Antibody variants against a Spongiibacter HIT domain-containing protein

The target is a HIT domain-containing protein from Spongiibacter: MSDCIFCQIVAGQLPCHEVYRDDQLLCFMDIAPASNGHCLIIPHEHHDDIFTMSDTLLAAVNQFAGRLAPILKAHCQADGIGVHQLNGAAAGQTVFHYHMHLIPAYPGQSIQIHGRAQGDPQQLADNATALREALATGN

The starting Fv, with heavy (HC) and light (LC) chains each numbered sequentially: VH: QITLKESGPTLVKPTQTLTLTCTFSGFSLSKVGVGVSWIRQPPGKALEWLASIYFKDINSNNPSLKSRLTVTKDTSKNQVVLTMTNMDPVDTATYYCARREEKRKGGLGFDVWGQGTLVTVSS VL: DIQMTQSPSSLSTSVGDRVTITCRASQGIDNFVAWYQQKPGKAPKLLIYAASSLQSGVASRFSGSGSGTDFTFTISSLQPEDVATYFCQQVYGGTITFGQGTKLEIK

Modelled complex:
């Protein structure tokens, strides 16, 4: 829990470029994005992966993803949104706090989940602001 | 109105343990994204972060002082307690507690500080 | 540990002048920088967070800019009440570090 970097982000001990927060969920920009606009949805409650998530919390994550995806697609002028999660080290999970990736997708561009370069800080901040404002006006 | 106030001894002898209490009001450490930190400043010198404590006992300590520091909280009393062992004259400083809260834009700062308490370590 | 190197260490200038203070981080820290004003015998006061966001109740003559490793704090027109020491702070890593401070005086 206190060693989990996502728990530290939820608590406010580590900073993030926040897109959305409610009583259950935090959404923030991935600092090493697979494509411009790559963000993460995490629960406040620590679960290593999907296997201990409650049905209610899984529903909350997926409902928010459905709300964010069209906004993210429009903001990034994307042709699609990849929704990804990896559950367990064998599946490629590297941060053991349940998280869902939303990754803007374009024709001919593959998505890399690992080994990505750090994103431009100004672009990350601008993306977070635009998405936050769109969520506030769109429901 | 958000306030924090440091309390504890102002004079400590070398090798003794310092215990300081931060009593705060106007916010809760049971809220996600809110933390309290201890920061000290030797006379005429830079600020030095000591320790932070957040929601669900998420905490961190300055690695250079980690073996000497313990930070705990009592959420029902709105208090955070710093314990620092084996005090030395170089630890003479003003000790502050300060609040940090996640802002919508991120990049948190300490937006509310206590007035500080001078702790002198002397024979 | 992420070190914050602040420059200059002291500055003496005239009322109405533009003041510029810089901080350099020892590694990329995104925009996770705050700036503080501290007057003698007082606790620090937060002026700027997230490199460029003005704290509520802070005068508009104060501003900040930068990202990555290089950050700048500016007073557009120095006022007599701005005599103080100014500090930058990083919150990017799991630890918190402050710059050594810049003492600002009026000629």
């Amino acid at each position: 829990m206190s060693d989990c970097i996502f728990c530290q982000i939820v608590a406010g001990q580590l900073p993030c470029h926040e897109v959305y927060r409610d009583d259950q969920l935090l959404c923030f920009m991935d600092i090493a994005p697979a494509s411009n606009g790559h963000c993460l949805i995490i629960p406040h409650e620590h679960h290593d992966d999907i296997f201990t998530m409650s049905d209610t919390l899984l529903a909350a994550v997926n409902q928010f993803a459905g709300r964010l995806a069209p906004i993210l697609k429009a903001h990034c002028q994307a042709d699609g949104i990849g929704v990804h999660q990896l559950n367990g080290a064998a599946a490629g999970q590297t941060v053991f706090h349940y998280h869902m990736h939303l990754i803007p997708a374009y024709p001919g561009q593959s998505i890399q989940i690992h080994g990505r370069a750090q994103g431009d800080p100004q672009q990350l901040a601008d993306n977070a602001t635009a998405l936050r404002e769109a969520l506030a006006t769109g429901n | 109105q958000i306030t924090l106030k440091e309390s504890g001894p102002t004079l400590v002898k070398p090798t003794q343990t310092l215990t300081l209490t931060c009593t705060f009001s106007g916010f809760s450490l049971s809220k996600v994204g809110v933390g309290v930190s201890w920061i000290r400043q030797p006379p005429g010198k830079a600020l030095e972060w000591l320790a932070s404590i957040y929601f669900k006992d998420i905490n961190s300590n300055n690695p250079s002082l980690k073996s000497r520091l313990t930070v705990t909280k009592d959420t029902s009393k709105n208090q955070v307690v710093l314990t620092m062992t084996n005090m030395d004259p170089v630890d003479t400083a003003t000790y502050y507690c300060a609040r940090r809260e996640e802002k919508r834009k991120g990049g948190l700062g300490f937006d509310v500080w206590g007035q500080g308490t001078l702790v002198t370590v002397s024979s | 540990d992420i070190q914050m190197t602040q420059s200059p260490s002291s500055l003496s200038t005239s009322v109405g002048d533009r003041v510029t203070i810089t901080c350099r981080a020892s590694q990329g820290i995104d925009n996770f920088v705050a700036w503080y004003q501290q007057k003698p015998g007082k606790a620090p006061k937060l002026l700027i967070y997230a490199a460029s966001s003005l704290q509520s109740g802070v005068a508009s003559r104060f501003s900040g800019s930068g990202s990555g490793t290089d950050f700048t704090f500016t007073i557009s027109s120095l006022q007599p009440e701005d005599v103080a020491t100014y500090f930058c702070q990083q919150v990017y890593g799991g630890t918190i570090t402050f710059g050594q401070g810049t003492k600002l005086e009026i000629k």

All structures and binding outcomes here are computed predictions, not measurements.

HC K105N is evaluated for its effect on binding, and the prediction is favorable. The CDR-H3 lysine only grazes target R132, whereas asparagine makes a backbone-to-backbone hydrogen bond with target E18. HC R104 loses its bond to target R132, but HC E102 gains a salt bridge to target R21 and HC L108 meets target L14. Removing a positive charge near an arginine may let the loop resettle. This becomes the current lead.

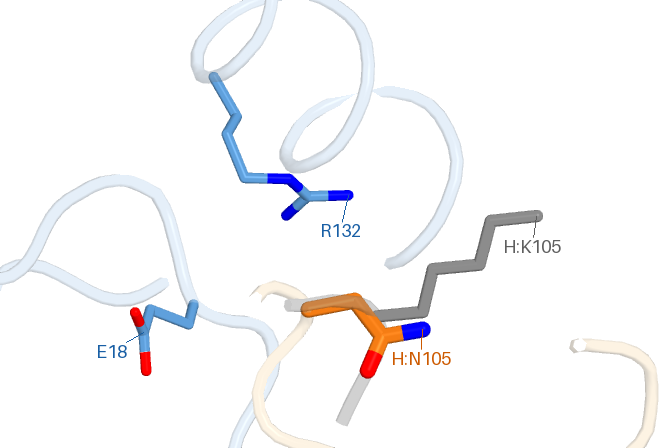
HC K105N near target E18 and R132, with the old side chain gray, the new one orange and target residues blue. These views use one predicted model apiece and draw its polar contacts as dashes; only those that persist from model to model count as bonds in the text.

When it comes to LC D30I, predicted binding gets far worse. This CDR-L1 aspartate hydrogen-bonds to target H17 and rests against target P121. With isoleucine, the antibody cannot be placed reliably, perhaps because a branched hydrocarbon cannot replace that polar contact.

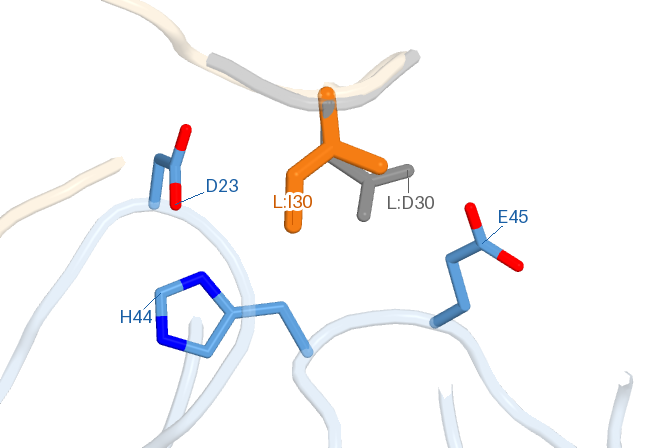
LC D30I, with the old binder overlaid on the new pose beside target D23, H44 and E45.

LC F32I: a far worse predicted binder. The CDR-L1 phenylalanine lies across target P15, C16 and H17. The mutant has no dependable pose to inspect, but a flat ring plausibly covers this loop better than isoleucine can.

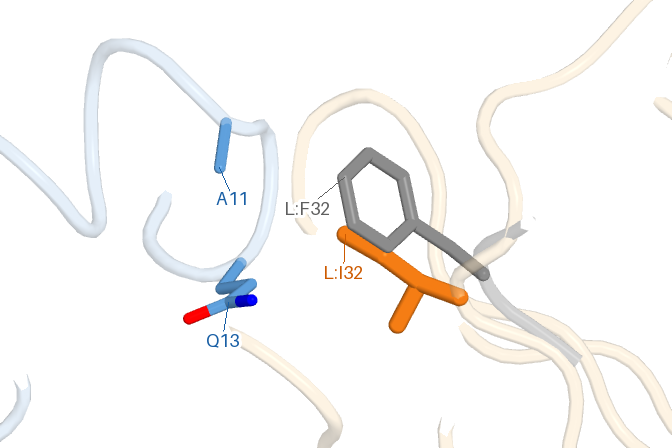
LC F32I, with the old binder overlaid on the new pose beside target A11 and Q13.

HC Y54H, R104Q and N105D, compared with the current lead, produce looser predicted binding. In CDR-H2, histidine keeps tyrosine's contacts with target A11, G12 and Q13 and adds a hydrogen bond to the last. HC Q104 bonds through its backbone to target R132. However, HC D105 loses the backbone bond to target E18, and HC G33, V34 and G106 lose theirs to target V10, A11 and C16. Those losses may outweigh the gains, though no single change can be blamed.

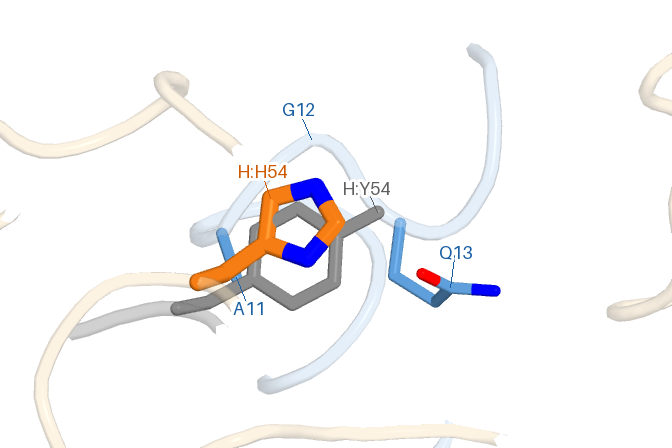
HC Y54H with target A11, G12 and Q13.

Given LC G93D, the model expects improved binding. Glycine and aspartate both merely brush target L14 from CDR-L3, and LC V91 loses contact with target P15, so the contacts don't explain the gain. The change is carried forward.

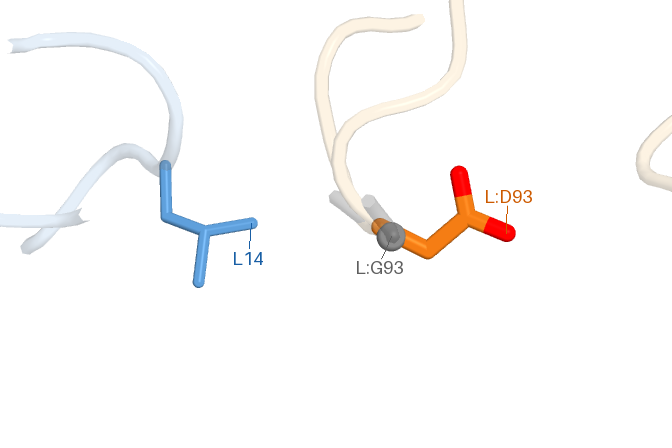
LC G93D with target L14.

For HC L108A, the computed call is unfavorable. The CDR-H3 leucine nestles against target G12, L14 and P15, while alanine holds no lasting contact, probably because it is too short. CDR-H2 picks up contacts, but CDR-H1 loses backbone bonds to target V10 and A11.

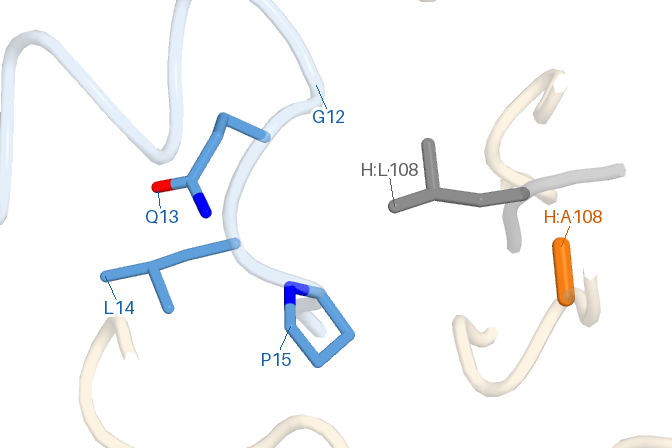
HC L108A with target G12, Q13, L14 and P15.

With HC G33T, Y54H and N105Q, modelled binding gets far worse. Threonine gives up glycine's backbone bonds to target V10 and A11, histidine loses target G12, and glutamine trades the bond to target E18 for contact with target R132. Lost backbone pairing is a likely cause, but the changes cannot be separated.

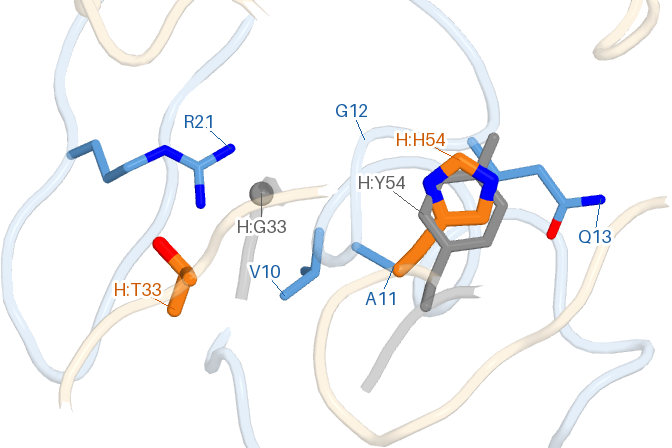
HC Y54H and G33T with target V10 through Q13 and R21.

HC F55R with I58K: a much worse binder in the prediction. In the current lead, both CDR-H2 residues touch target A11, and isoleucine also reaches target S2 and C7. Arginine finds no stable partner, lysine forms a salt bridge with target D3, and CDR-H1 loses backbone bonds. This patch seems to prefer nonpolar cover to long, charged side chains.

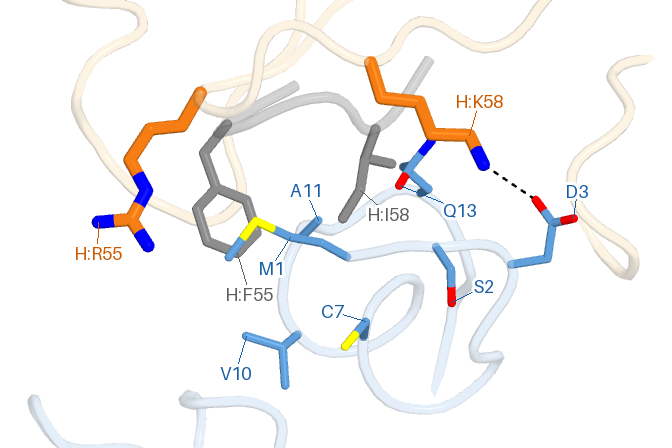
HC I58K and F55R with target residues including S2, D3, C7 and A11.

HC G33A and Y54L together produce far looser predicted binding than the current lead. Glycine's backbone bonds and tyrosine's packing both involve target V10 through Q13, and no trustworthy pose emerges once they are replaced. This mutant alone cannot say which matters.

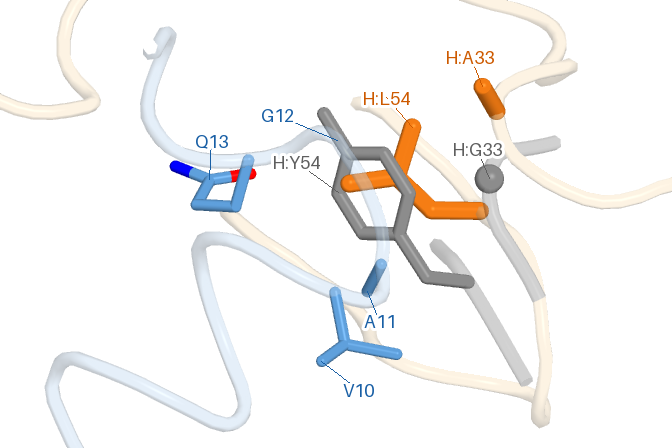
HC Y54L and G33A with target V10 through Q13.

Given HC Y54L alone, the model expects sharply diminished binding, again without a reliable pose. The leucine is therefore damaging even with HC G33 intact. Target A11, G12 and Q13 probably offer a shallow surface better suited to a ring.

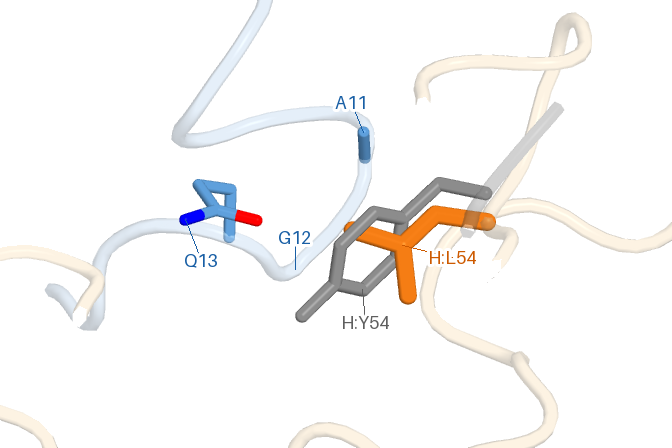
HC Y54L with target A11, G12 and Q13.

HC Y54F is evaluated next, and the predicted effect is unfavorable. Phenylalanine still covers target A11, G12 and Q13, and the penalty is milder than with leucine. HC R104 gains contact with target R132, but backbone bonds to target A11, C16 and E18 disappear. The hydroxyl apparently matters, although the local contacts don't show why.

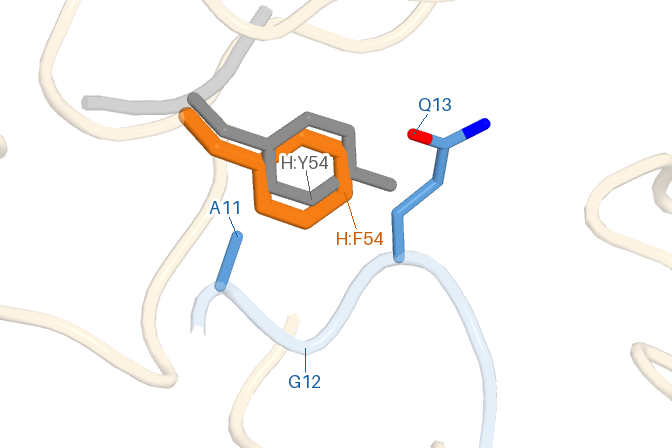
HC Y54F with target A11, G12 and Q13.

As for HC R104M with G106I, predicted binding gets worse. Methionine removes a positive charge near target R132 but only skims target E18. Isoleucine loses glycine's backbone bond to target C16. A branched side chain may hinder the close approach of CDR-H3, though neither change is tested alone.

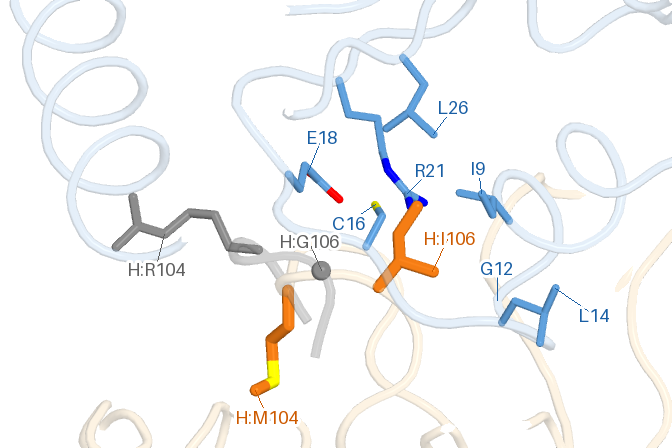
HC G106I and R104M with target residues including L14, C16 and E18.

HC F55Y with LC I96W: a better predicted binder. Tyrosine extends the ring's contact from target A11 to V10. In CDR-L3, where isoleucine has no consistent contact, the larger tryptophan reaches target Q13 and hydrogen-bonds to its backbone. HC Y54 also bonds to that glutamine, while HC G33 loses its backbone bonds. The changes share the credit, and both enter the current lead.

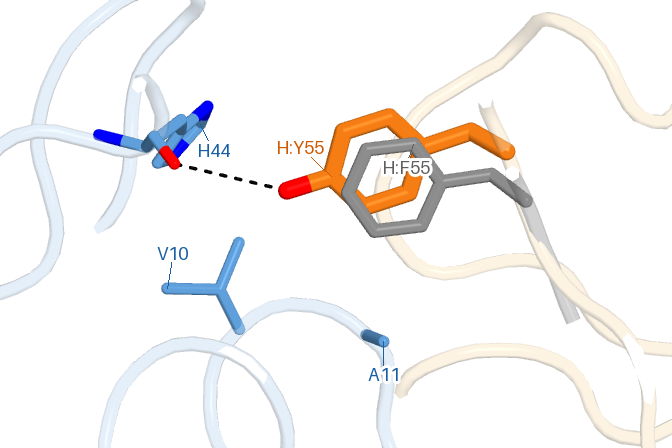
HC F55Y with target V10, A11 and H44.

HC Y55F and R100T, compared with the current lead, produce roughly equivalent predicted binding. Phenylalanine keeps the contacts with target V10 and A11. Threonine gives up the CDR-H3 arginine's hydrogen bonds to the backbone of target A11 and G12. Regained packing of HC V32 against target V10 and LC V91 against target P15 may compensate. The current lead stays.

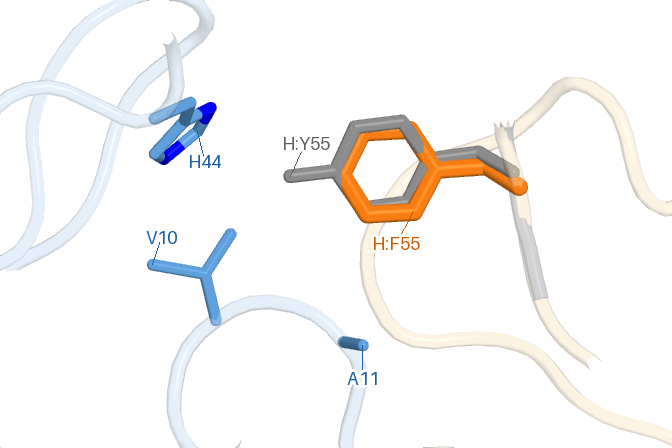
HC Y55F with target V10, A11 and H44.

Given LC D30F, the model expects diminished binding. Phenylalanine touches more of the target (H17, I31, Q118, P121 and L124) but cannot make aspartate's hydrogen bond to target H17. LC N31 bonds to that histidine instead. As with isoleucine, the result suggests that a small polar partner suits this spot better than hydrophobic bulk.

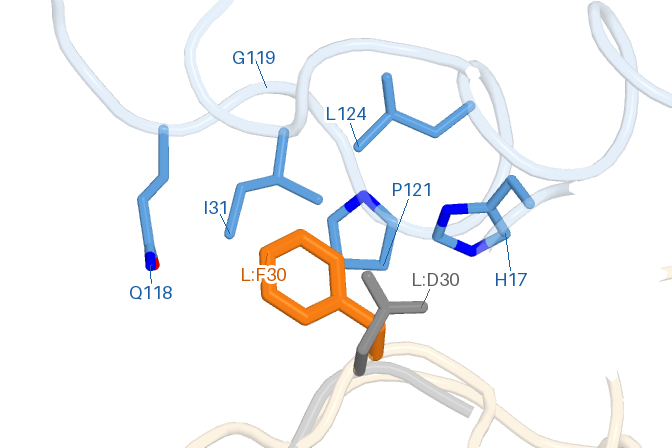
LC D30F with target residues including H17, I31, Q118, P121 and L124.

HC I58L, R100T and E102S are evaluated together, and the computed call is favorable. Leucine reaches target C7, Q8 and A11, where isoleucine in the current lead touches only the alanine. Threonine again drops arginine's bonds. Serine gives up the salt bridge to target R21 but also removes a negative charge near target E18. HC G33 regains its backbone bonds to target V10 and A11, while HC Y54 loses its bond to target Q13. Broader packing and less repulsion may both help, and all three changes are kept.

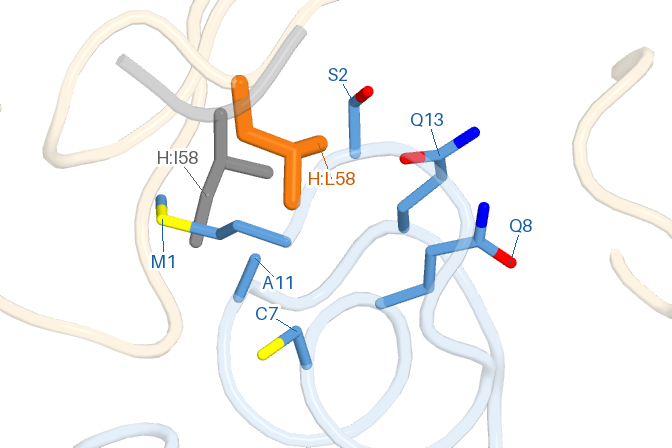
HC I58L with target residues including C7, Q8 and A11.

When it comes to HC G33Y with R104W, predicted binding stays about where it was. Tyrosine keeps the backbone bond to target V10, loses the one to target A11, and lies against target V10, R21, L26 and H44, hydrogen-bonding to the histidine. Tryptophan swaps a backbone bond to target R132 for packing. HC position 33 can evidently hold a large residue in this setting, but the pair brings no net gain and is not kept.

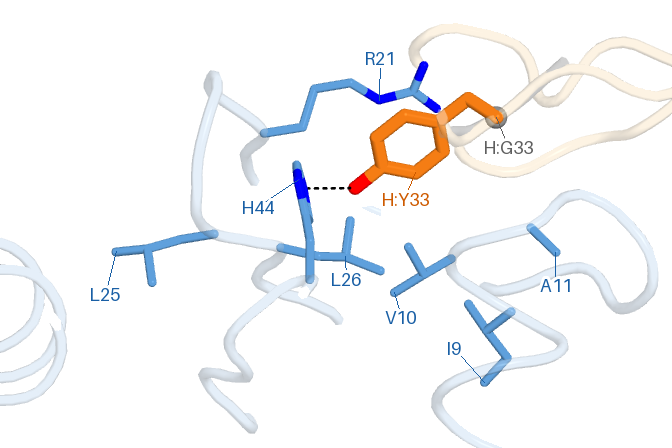
HC G33Y with target residues including V10, R21, L26 and H44.

The best design overall carries HC F55Y, I58L, R100T, E102S and K105N plus LC G93D and I96W. It has a confidently modelled interface and is predicted to bind far better than the start: VH: QITLKESGPTLVKPTQTLTLTCTFSGFSLSKVGVGVSWIRQPPGKALEWLASIYYKDLNSNNPSLKSRLTVTKDTSKNQVVLTMTNMDPVDTATYYCARTESKRNGGLGFDVWGQGTLVTVSS VL: DIQMTQSPSSLSTSVGDRVTITCRASQGIDNFVAWYQQKPGKAPKLLIYAASSLQSGVASRFSGSGSGTDFTFTISSLQPEDVATYFCQQVYDGTWTFGQGTKLEIK

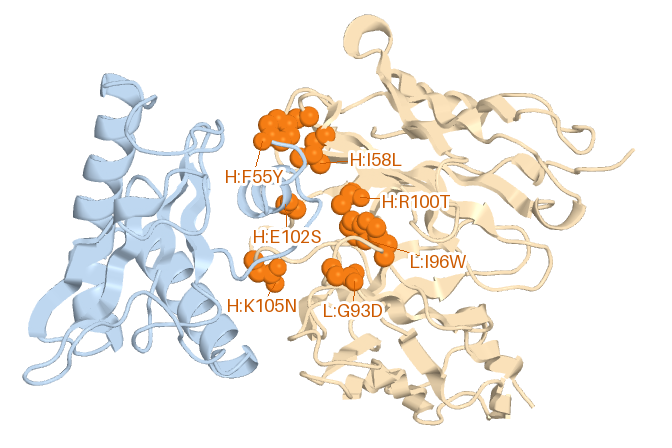
The final complex, with the target pale blue, the binder pale orange and side chains that differ from the start as orange spheres.

For this target, the predictions favor backbone pairing supported by close packing. HC G33 and V34 pair with target V10 and A11, while HC N105 and G106 pair with target E18 and C16, making asparagine and glycine the best-supported choices in that part of CDR-H3. The favored side chains are tyrosine at HC 54 over target A11 through Q13, an aromatic ring at HC 55, and an aliphatic residue such as leucine at HC 58 against the target helix. Along the following target loop, they are leucine at HC 108, phenylalanine at LC 32 and aspartate at LC 30 to bond with target H17.

The predictions argue against aliphatic replacements for HC Y54 or LC F32, trimming HC L108, hydrophobic residues at LC 30, and paired positive charges at HC 55 and 58. They also favor judging the whole interface, since an added salt bridge or a wider contact patch can come with weaker predicted binding.